Scientist: How does a small protein grip a surface where lysines and arginines lie among leucines, alanines and prolines? Covering the nonpolar patches risks taking water away from charges that then need partners. That is the problem at this site on a T5orf172 domain-containing protein from Pedobacter.

The target sequence, possibly a single domain, is: MTIDNPLTKEQEDFIKKHKIAKDLLFDAQGNVLSDELKAEMSENNKVVAYNASGYSEDESFNFQTIGGDWLQADPSKLAIALRENITGYIYLAGSRKGGLIKVGSANDKHNSIKGLNLPASRSAGFDDWELLFDVKSTAMGKLERLVQGELNEFKAAYPHEKIAKTQNAAEVYRCSYDKARAAIATFETDEAFGLMQFNEKKHLISGYQFRNLKAQRGTPVEA

The starting minibinder, of 64 residues, is: SEERKEELIELLEYLKENKGENIFIFEDVDGDLSFNWDGDIYNLDGVTDEDLDLLREFFEELAE

The predicted pose of the binder on its target:
């Protein structure tokens, strides 16, 4: 069970195409990527599993991120997986126009917020994002993924196929600032995240206490 | 324009390779050219040349 299968030629071609470092790969050995296997991946700093069961009959070609995303179906999810153990900021941003809270991560929190408000990107179709809270973490992507999981019941849905193309990867939630902040607090005592440099914009947060609306079907965001 | 998109892509690749930016360039399910930067998606098709210029100017500042 501890001997890794060699990569096939097709697998080698895939990791070259997407520039996936071999030392980030975990051999799932034809298994479903259970919580137990994901924990093993995390302990060994692996972020992409190969030979993972559940996408296609040919498990030797199946690549799945530690977050559960199939790279054959959506290669953009690699960017999320690569940030799993990188030092950076996890942040909460709010859009008053959208009634939304965003959970994100960034190397530079101020530049990231500026980027959200650019015309081409306007995350979830809004251009009024404000930074409300941030903290530095030595595992910013892992923390971001787990916090997003805690808020999943409030996630805003993408209501149609032509949701503005800038919105198809938005991690936005129909919840209060306090709800999202509490989700981060769940992990604050875990030293594995290396949390430091907490910043809260106390003068802003009262304007972002939106209703907590369970994720069924979010209000459509105009394109 | 295709020229502006190509210029932006070259800049994004430079940032990815030389400045450590978390950038992933891809085609989405509709075939549109896009990139993920720090967890957020930017779609390059269907935006104006003015929008592309704003994006390029923003990312040029990051390259400094």
């Amino acid at each position: 069970m501890t001997i890794d299968n060699p990569l096939t030629k097709e697998q080698e071609d895939f990791i070259k195409k997407h520039k996936i470092a071999k030392d980030l790969l975990f051999d799932a050995q034809g298994n479903v990527l259970s919580d137990e296997l994901k924990a093993e991946m995390s302990e060994n700093n692996k972020v992409v599993a190969y030979n993972a069961s559940g996408y296609s009959e040919d498990e030797s070609f199946n690549f799945q991120t530690i977050g559960g995303d199939w790279l054959q179906a959506d290669p953009s999810k690699l960017a999320i997986a690569l940030r799993e153990n990188i030092t950076g900021y996890i942040y909460l941003a709010g859009s008053r126009k959208g009634g939304l809270i965003k959970v994100g991560s960034a190397n530079d929190k101020h530049n990231s917020i500026k980027g959200l408000n650019l015309p081409a990107s306007r995350s979830a179709g809004f251009d009024d994002w404000e930074l409300l809270f941030d903290v530095k973490s030595t595992a910013m992507g892992k923390l971001e993924r787990l916090v997003q999981g805690e808020l999943n019941e409030f996630k805003a849905a993408y209501p149609h196929e032509k949701i503005a193309k800038t919105q198809n990867a938005a991690e936005v939630y129909r919840c209060s600032y306090d709800k999202a902040r509490a989700a981060i607090a769940t992990f604050e005592t875990d030293e594995a995240f290396g949390l430091m440099q907490f910043n809260e914009k106390k003068h802003l947060i009262s304007g972002y206490q939106f209703r907590n609306l369970k994720a069924q079907r979010g209000t459509p965001v105009e394109a | 324009s295709e020229e502006r998109k190509e210029e932006l892509i070259e800049l994004l690749e430079y940032l990815k390779e030389n400045k450590g930016e978390n950038i992933f360039i891809f085609e989405d399910v509709d075939g549109d050219l896009s990139f993920n930067w720090d967890g957020d998606i930017y779609n390059l098709d269907g935006v104006t040349d003015e929008d592309l210029d704003l994006l390029r100017e923003f990312f040029e500042e990051l390259a400094e």

Colleague: Every structure and binding effect here is computed rather than measured. Each mutant carries substitutions in the binder and is compared with the template, meaning the best design so far.

Scientist: Any predicted binding penalty from p.Gly20Leu?

Colleague: Yes, a large one. The binder's Gly20 sits in a loop and only grazes target Asn107, and the mutant has no reliably modelled placement. So faint a contact explains little; perhaps the loop needs a backbone shape that glycine adopts more easily.

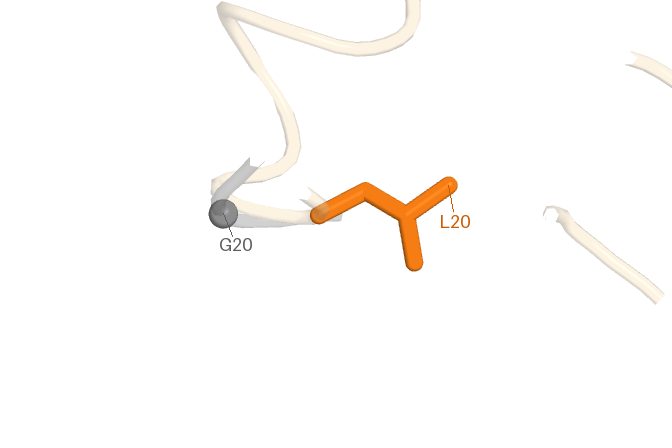
The p.Gly20Leu site, overlaid on the template's pose with the old side chain gray and the new one orange, has no target residue near enough to appear in the blue used for the target. Only one of the repeated predictions is pictured each time, with dashes for its possible hydrogen bonds; the description keeps to bonds found in a majority of the models.

Scientist: Gain, loss or no change from p.Asn22Pro + p.Asn43Lys + p.Val47Leu?

Colleague: A large predicted loss. In the template, loop residues Asn22 and Val47 rest against target Arg83 and Ala120 respectively, while Asn43, in the third strand, brushes target Ala120 and Lys165. The mutant's binding mode is uncertain. Proline could distort its loop, or lysine repel the basic surface, but neither is tested alone.

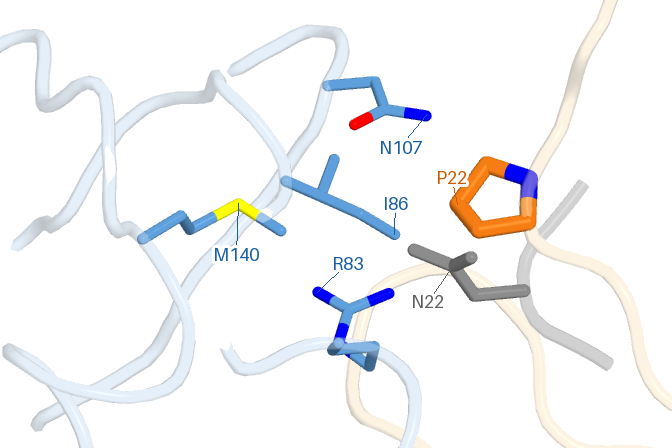
The p.Asn22Pro substitution is shown with target Arg83, Ile86, Asn107 and Met140.

Scientist: In short, what is the expected effect of p.Asp28Asn on binding?

Colleague: Essentially none is expected. Asp28, in the first strand, skims target Lys165, and asparagine holds no lasting contact. The binder's Asn43 gains a hydrogen bond to the backbone of that lysine, without net benefit. The charge at 28 seems dispensable in this template.

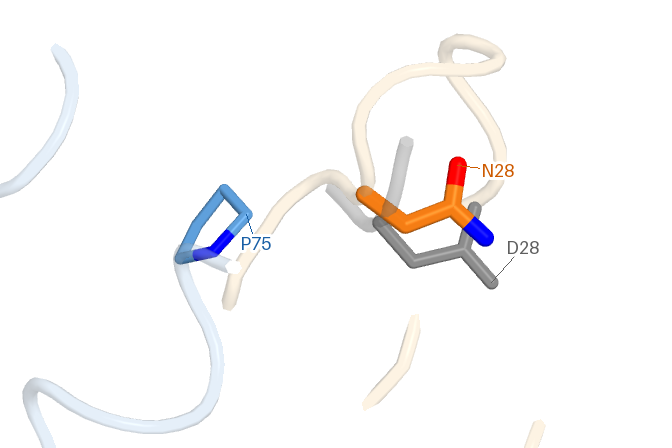
Target Pro75 accompanies p.Asp28Asn, with the old binder overlaid on the new pose.

Scientist: Is p.Lys16Pro + p.Phe58Leu + p.Leu62Tyr expected to increase affinity?

Colleague: No; a large decrease is expected, and the complex cannot be modelled with confidence. Lys16 hardly reaches target Lys19, but proline there could break the binder's first helix. In the second helix, Phe58 lies against target Asn111, Lys114 and Leu118, and Leu62 against Asn111. Either the fold or that helical contact could suffer.

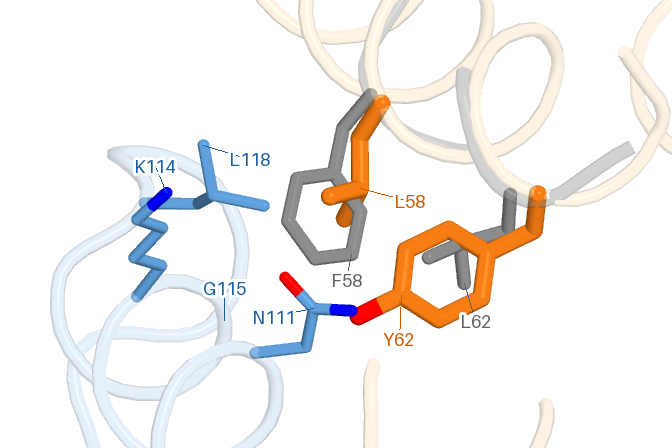
Here p.Phe58Leu + p.Leu62Tyr is overlaid on the template's pose beside target Asn111, Lys114, Gly115 and Leu118.

Scientist: Does p.Asp30Asn carry a predicted penalty?

Colleague: None, and no bonus either. Neither side chain at this loop position keeps in touch with the target, which probably explains why the charge matters so little.

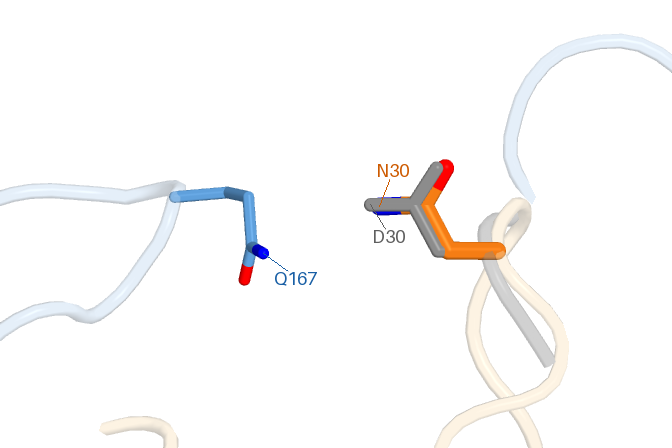
Target Gln167 is drawn near p.Asp30Asn, with the old binder overlaid on the new pose.

Scientist: Gain, loss or no change from p.Asn36Trp?

Colleague: A large predicted loss, with no dependable docking. Asn36, in the second strand, sits against Ala79 on a target helix. I infer that there is too little room for an indole ring.

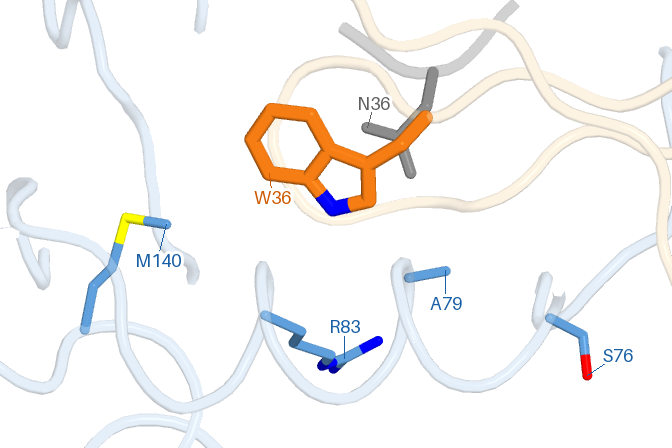
The p.Asn36Trp substitution appears with target Ser76, Ala79, Arg83 and Met140.

Scientist: What effect should we expect from p.Gly39Lys?

Colleague: It is expected to diminish binding. Gly39 lies in the loop between the second and third strands, just within reach of target Arg83, and the mutant's placement is unreliable. Lysine might strain the turn or bring like charges together.

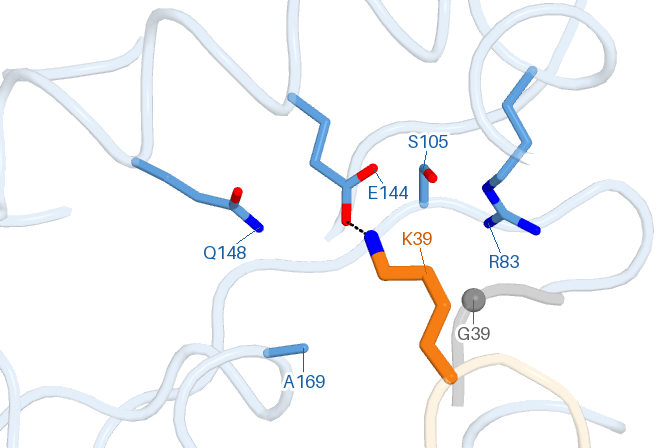
Target Arg83, Ser105, Glu144, Gln148 and Ala169 surround p.Gly39Lys.

Scientist: Is p.Asn22Gln expected to raise affinity?

Colleague: Yes, a large increase is expected. Asparagine merely leans on target Arg83, whereas glutamine hydrogen-bonds to it. The binder's Asp38 also gains a salt bridge with Arg83 and a hydrogen bond to target Ser112. The extra methylene plausibly lets the amide reach the arginine and help organize this polar cluster. This mutant becomes the template.

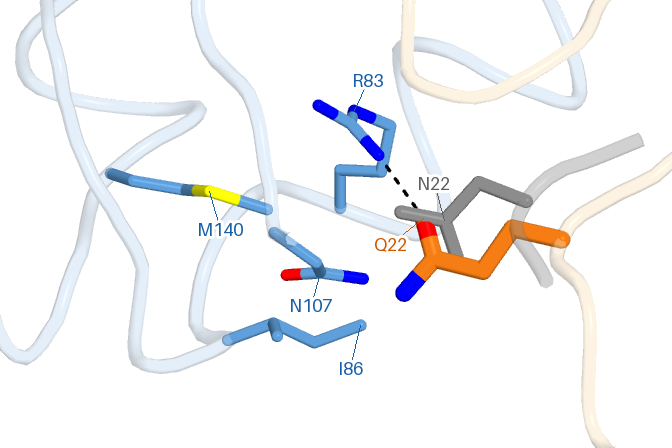
The p.Asn22Gln substitution is shown with target Arg83, Ile86, Asn107 and Met140.

Scientist: Any predicted penalty from p.Val47Ser?

Colleague: None; it's a bonus. Valine nestles against target Ala120, while serine only brushes it, so the contacts don't explain the gain. A small polar residue may simply suit this binder loop. Ser47 joins the template.

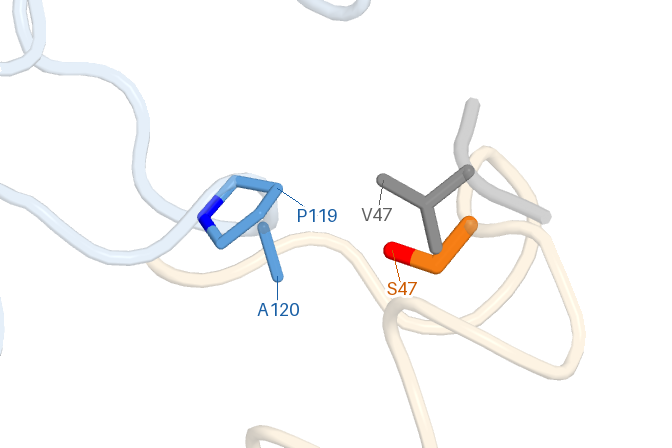
Target Pro119 and Ala120 are drawn beside p.Val47Ser.

Scientist: Gain, loss or no change from p.Gln22Asn + p.Ser34Asn + p.Asn36Asp?

Colleague: A predicted loss. Shortening residue 22 gives up its hydrogen bond to target Arg83, and replacing Ser34, in the second strand, removes one to target Arg122. Asp36 forms a salt bridge with Arg83, but the binder moves, and its Asp38 loses both its own bridge and its hold on target Asn107. The new ion pair apparently cannot make up for the disrupted network.

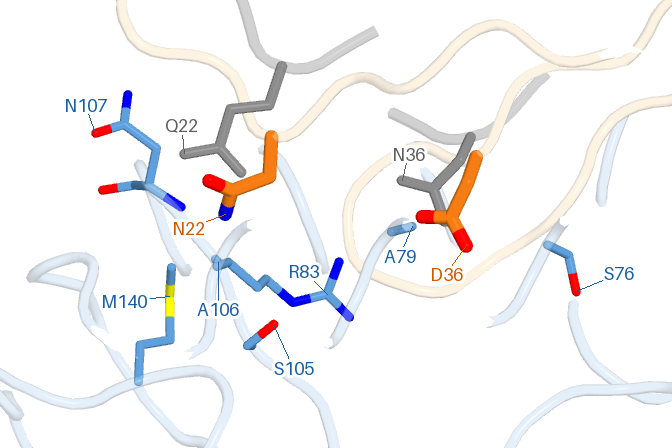
Here p.Gln22Asn + p.Asn36Asp appears with target residues including Ala79, Arg83 and Asn107.

Scientist: Briefly, what should p.Ile41Leu + p.Gly46Lys + p.Leu62Ile do to binding?

Colleague: They are expected to weaken it. In this template Ile41, in the third strand, lies against target Arg122 and makes a backbone-to-backbone hydrogen bond with it. Leu41 meets target Ser76 instead. Loop position 46 stays marginal, and Ile62 still touches target Asn111. The binder settles differently, losing the bonds from Gln22 and Asp38 to target Arg83 and from Ser34 to Arg122. A β-branched residue may hold the strand better, though that is not isolated here.

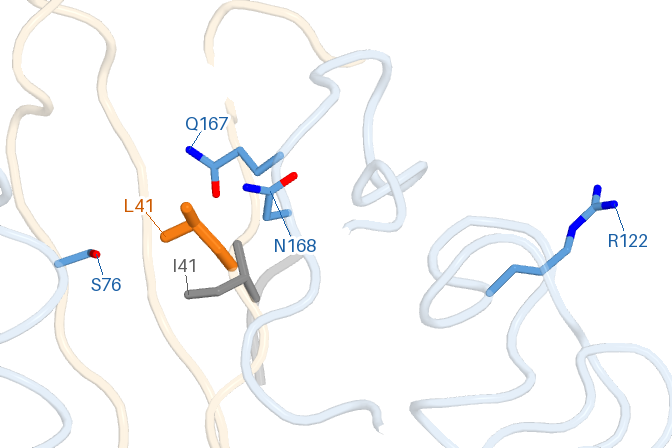
The p.Ile41Leu substitution is shown with target Ser76, Arg122, Gln167 and Asn168.

Scientist: Is an increase in affinity expected from p.Trp37Phe + p.Tyr42Asn + p.Leu54Phe?

Colleague: No; a large decrease is expected, with no convincing bound arrangement. In the template, Trp37 of the second strand covers target Asn111 and Ser112, Tyr42 of the third covers Gly115 and Ser121, and Leu54 of the second helix meets Pro119. Broad rings can lie close over small residues such as glycine and serine, so shrinking them may leave gaps, although Phe54 could also contribute.

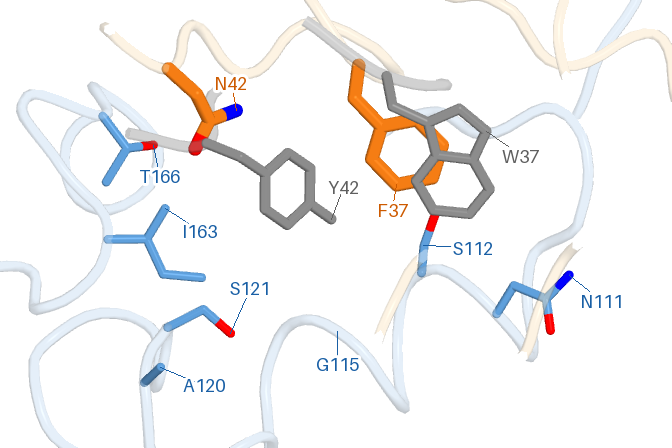
Here p.Trp37Phe + p.Tyr42Asn appears with target residues including Asn111, Ser112, Gly115 and Ser121.

Scientist: Any predicted penalty from p.Asp40Thr + p.Ile41Val + p.Leu54Glu?

Colleague: None; it's a bonus. Thr40, in the third strand, gives up the salt bridge to target Lys102 but stays against Leu116. Val41 preserves both the side-chain contact and the backbone bond with target Arg122. Glu54 touches target Leu118 as well as Pro119. Threonine and valine both favor strands, which may help, but no single substitution can take the credit. All three enter the template.

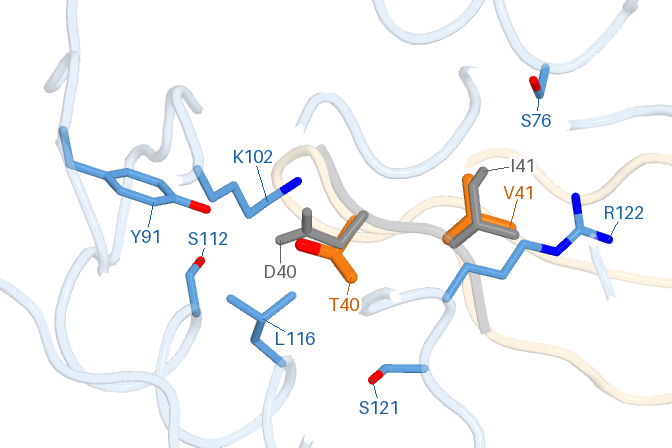
Here p.Asp40Thr + p.Ile41Val appears with target residues including Lys102, Leu116 and Arg122.

Scientist: Gain, loss or no change from p.Phe58Leu alone?

Colleague: A predicted loss. Phe58 spans target Asn111, Lys114, Gly115 and Leu118, and leucine no longer reaches Gly115. The binder's Gln22 also loses its hydrogen bonds to target Arg83 and Asn107, despite new contacts elsewhere, such as a salt bridge from binder Glu61 to target Lys114. The ring probably fills the space over the glycine and steadies the wider interface.

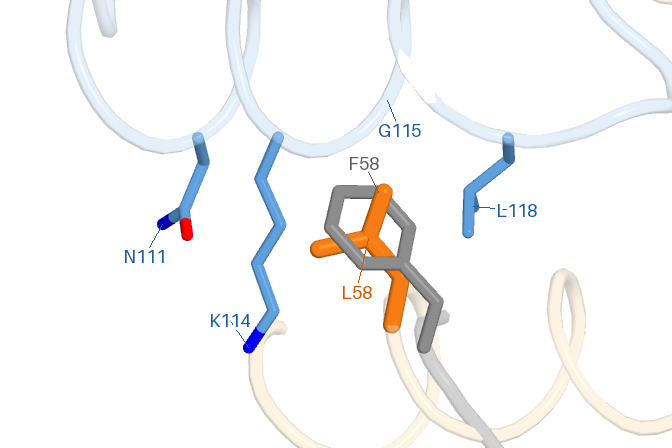
The p.Phe58Leu substitution faces target Asn111, Lys114, Gly115 and Leu118.

Scientist: What is the expected effect of p.Trp37Phe + p.Glu54Ala + p.Phe58Trp?

Colleague: They are expected to diminish binding. Trp58 keeps the phenylalanine's contacts and adds a hydrogen bond to target Asn111. However, Phe37 only grazes Asn111, Ala54 falls away from target Leu118 and Pro119, and the binder's Leu62 loses Asn111. The lost coverage seems to outweigh the new bond, leaving the effect of Trp58 alone unknown.

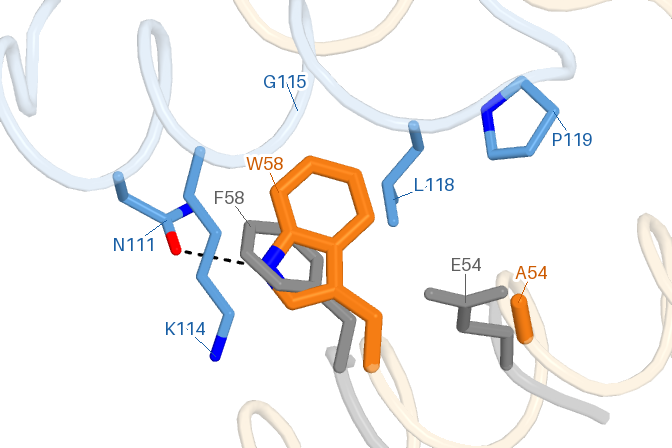
Here p.Glu54Ala + p.Phe58Trp appears with target Asn111, Lys114, Gly115, Leu118 and Pro119.

Scientist: Is p.Glu54Gln expected to increase affinity?

Colleague: No; no appreciable change is expected. Glutamine stays against target Pro119, though not Leu118. That suggests the negative charge is unnecessary here. The template keeps Glu54.

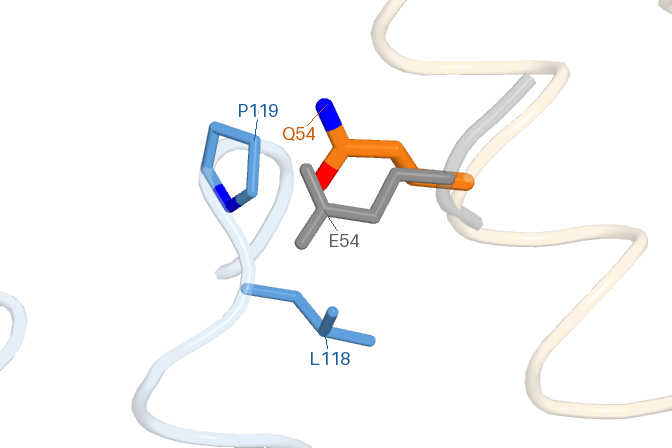
Target Leu118 and Pro119 are drawn beside p.Glu54Gln.

Scientist: Any predicted penalty from p.Trp37Ser + p.Val41Glu + p.Tyr42Ser?

Colleague: Yes, a large one. Ser37 loses hold of the target, and Glu41 exchanges the backbone bond with target Arg122 for glancing contacts. Ser42 hydrogen-bonds to the backbone of target Ala120 but no longer covers Gly115 and Ser121. The binder is displaced, and its Gln22 releases target Arg83 and Asn107. Scattered new hydrogen bonds seem a poor replacement for the rings and the backbone pairing.

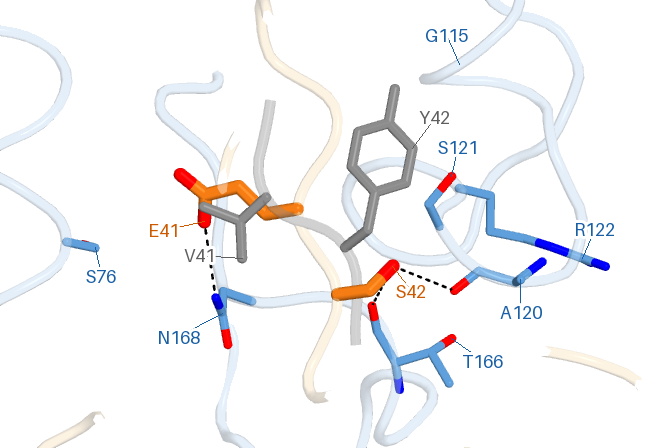
Here p.Val41Glu + p.Tyr42Ser appears with target residues including Gly115, Ala120, Ser121 and Arg122.

Scientist: Gain, loss or no change from p.Asp32Asn?

Colleague: No real change is predicted. In this template Asp32, in the second strand, only skims target Lys162, and asparagine only skims Ala164. The position looks peripheral, so the template stays as it is.

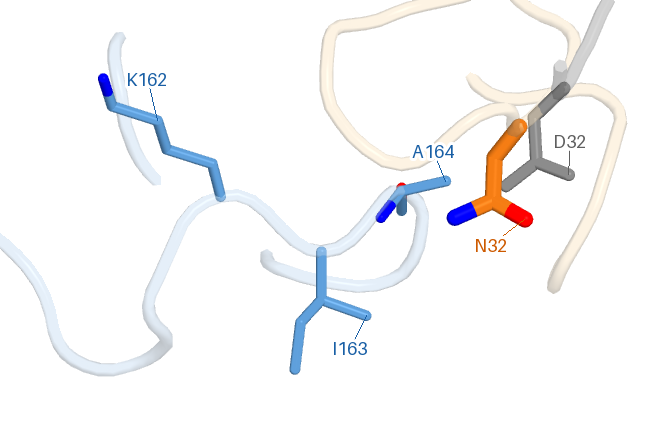
The p.Asp32Asn substitution is shown with target Lys162, Ile163 and Ala164.

Scientist: Which design comes out best overall?

Colleague: The one carrying p.Asn22Gln + p.Asp40Thr + p.Ile41Val + p.Val47Ser + p.Leu54Glu. It is predicted to bind far better than the starting design, through a confidently modelled interface.

Its sequence is: SEERKEELIELLEYLKENKGEQIFIFEDVDGDLSFNWDGTVYNLDGSTDEDLDELREFFEELAE

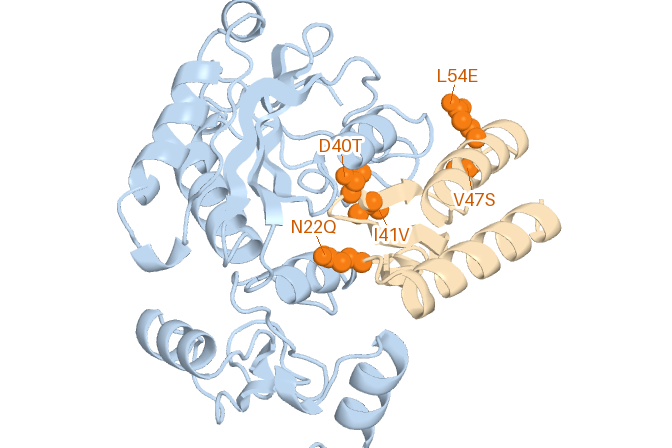
The whole final complex has the target in pale blue, the binder in pale orange and the side chains that differ from the start as orange spheres.

Scientist: So what does this target want from a binder?

Colleague: The predictions favor well-placed polar partners for its arginines. Binder Gln22 and Asp38 engage target Arg83 and Asn107, while Asp28, Ser34 and Asn43 engage target Arg122. Backbone bonds from Val41 and Asn43 secure the target's Ala120 to Arg122 loop, apparently helped by a β-branched residue at 41.

They also favor aromatic cover: binder Trp37, Tyr42 and Phe58 over the target surface from Asn111 to Ser121. Binder Phe24 and Phe26 lie near target Ser76 to Ala79, though neither is varied. Serine suits binder position 47, glutamate or glutamine serves at 54, and the charges at 30 and 32 look optional.

They argue against leucine for Gly20, lysine for Gly39, a bulky ring at 36, a shorter amide at 22, leucine at 58, and combinations that shrink the rings at 37 and 42. An added salt bridge or hydrogen bond is not expected to pay when it comes at the cost of that cover or the Arg83 network.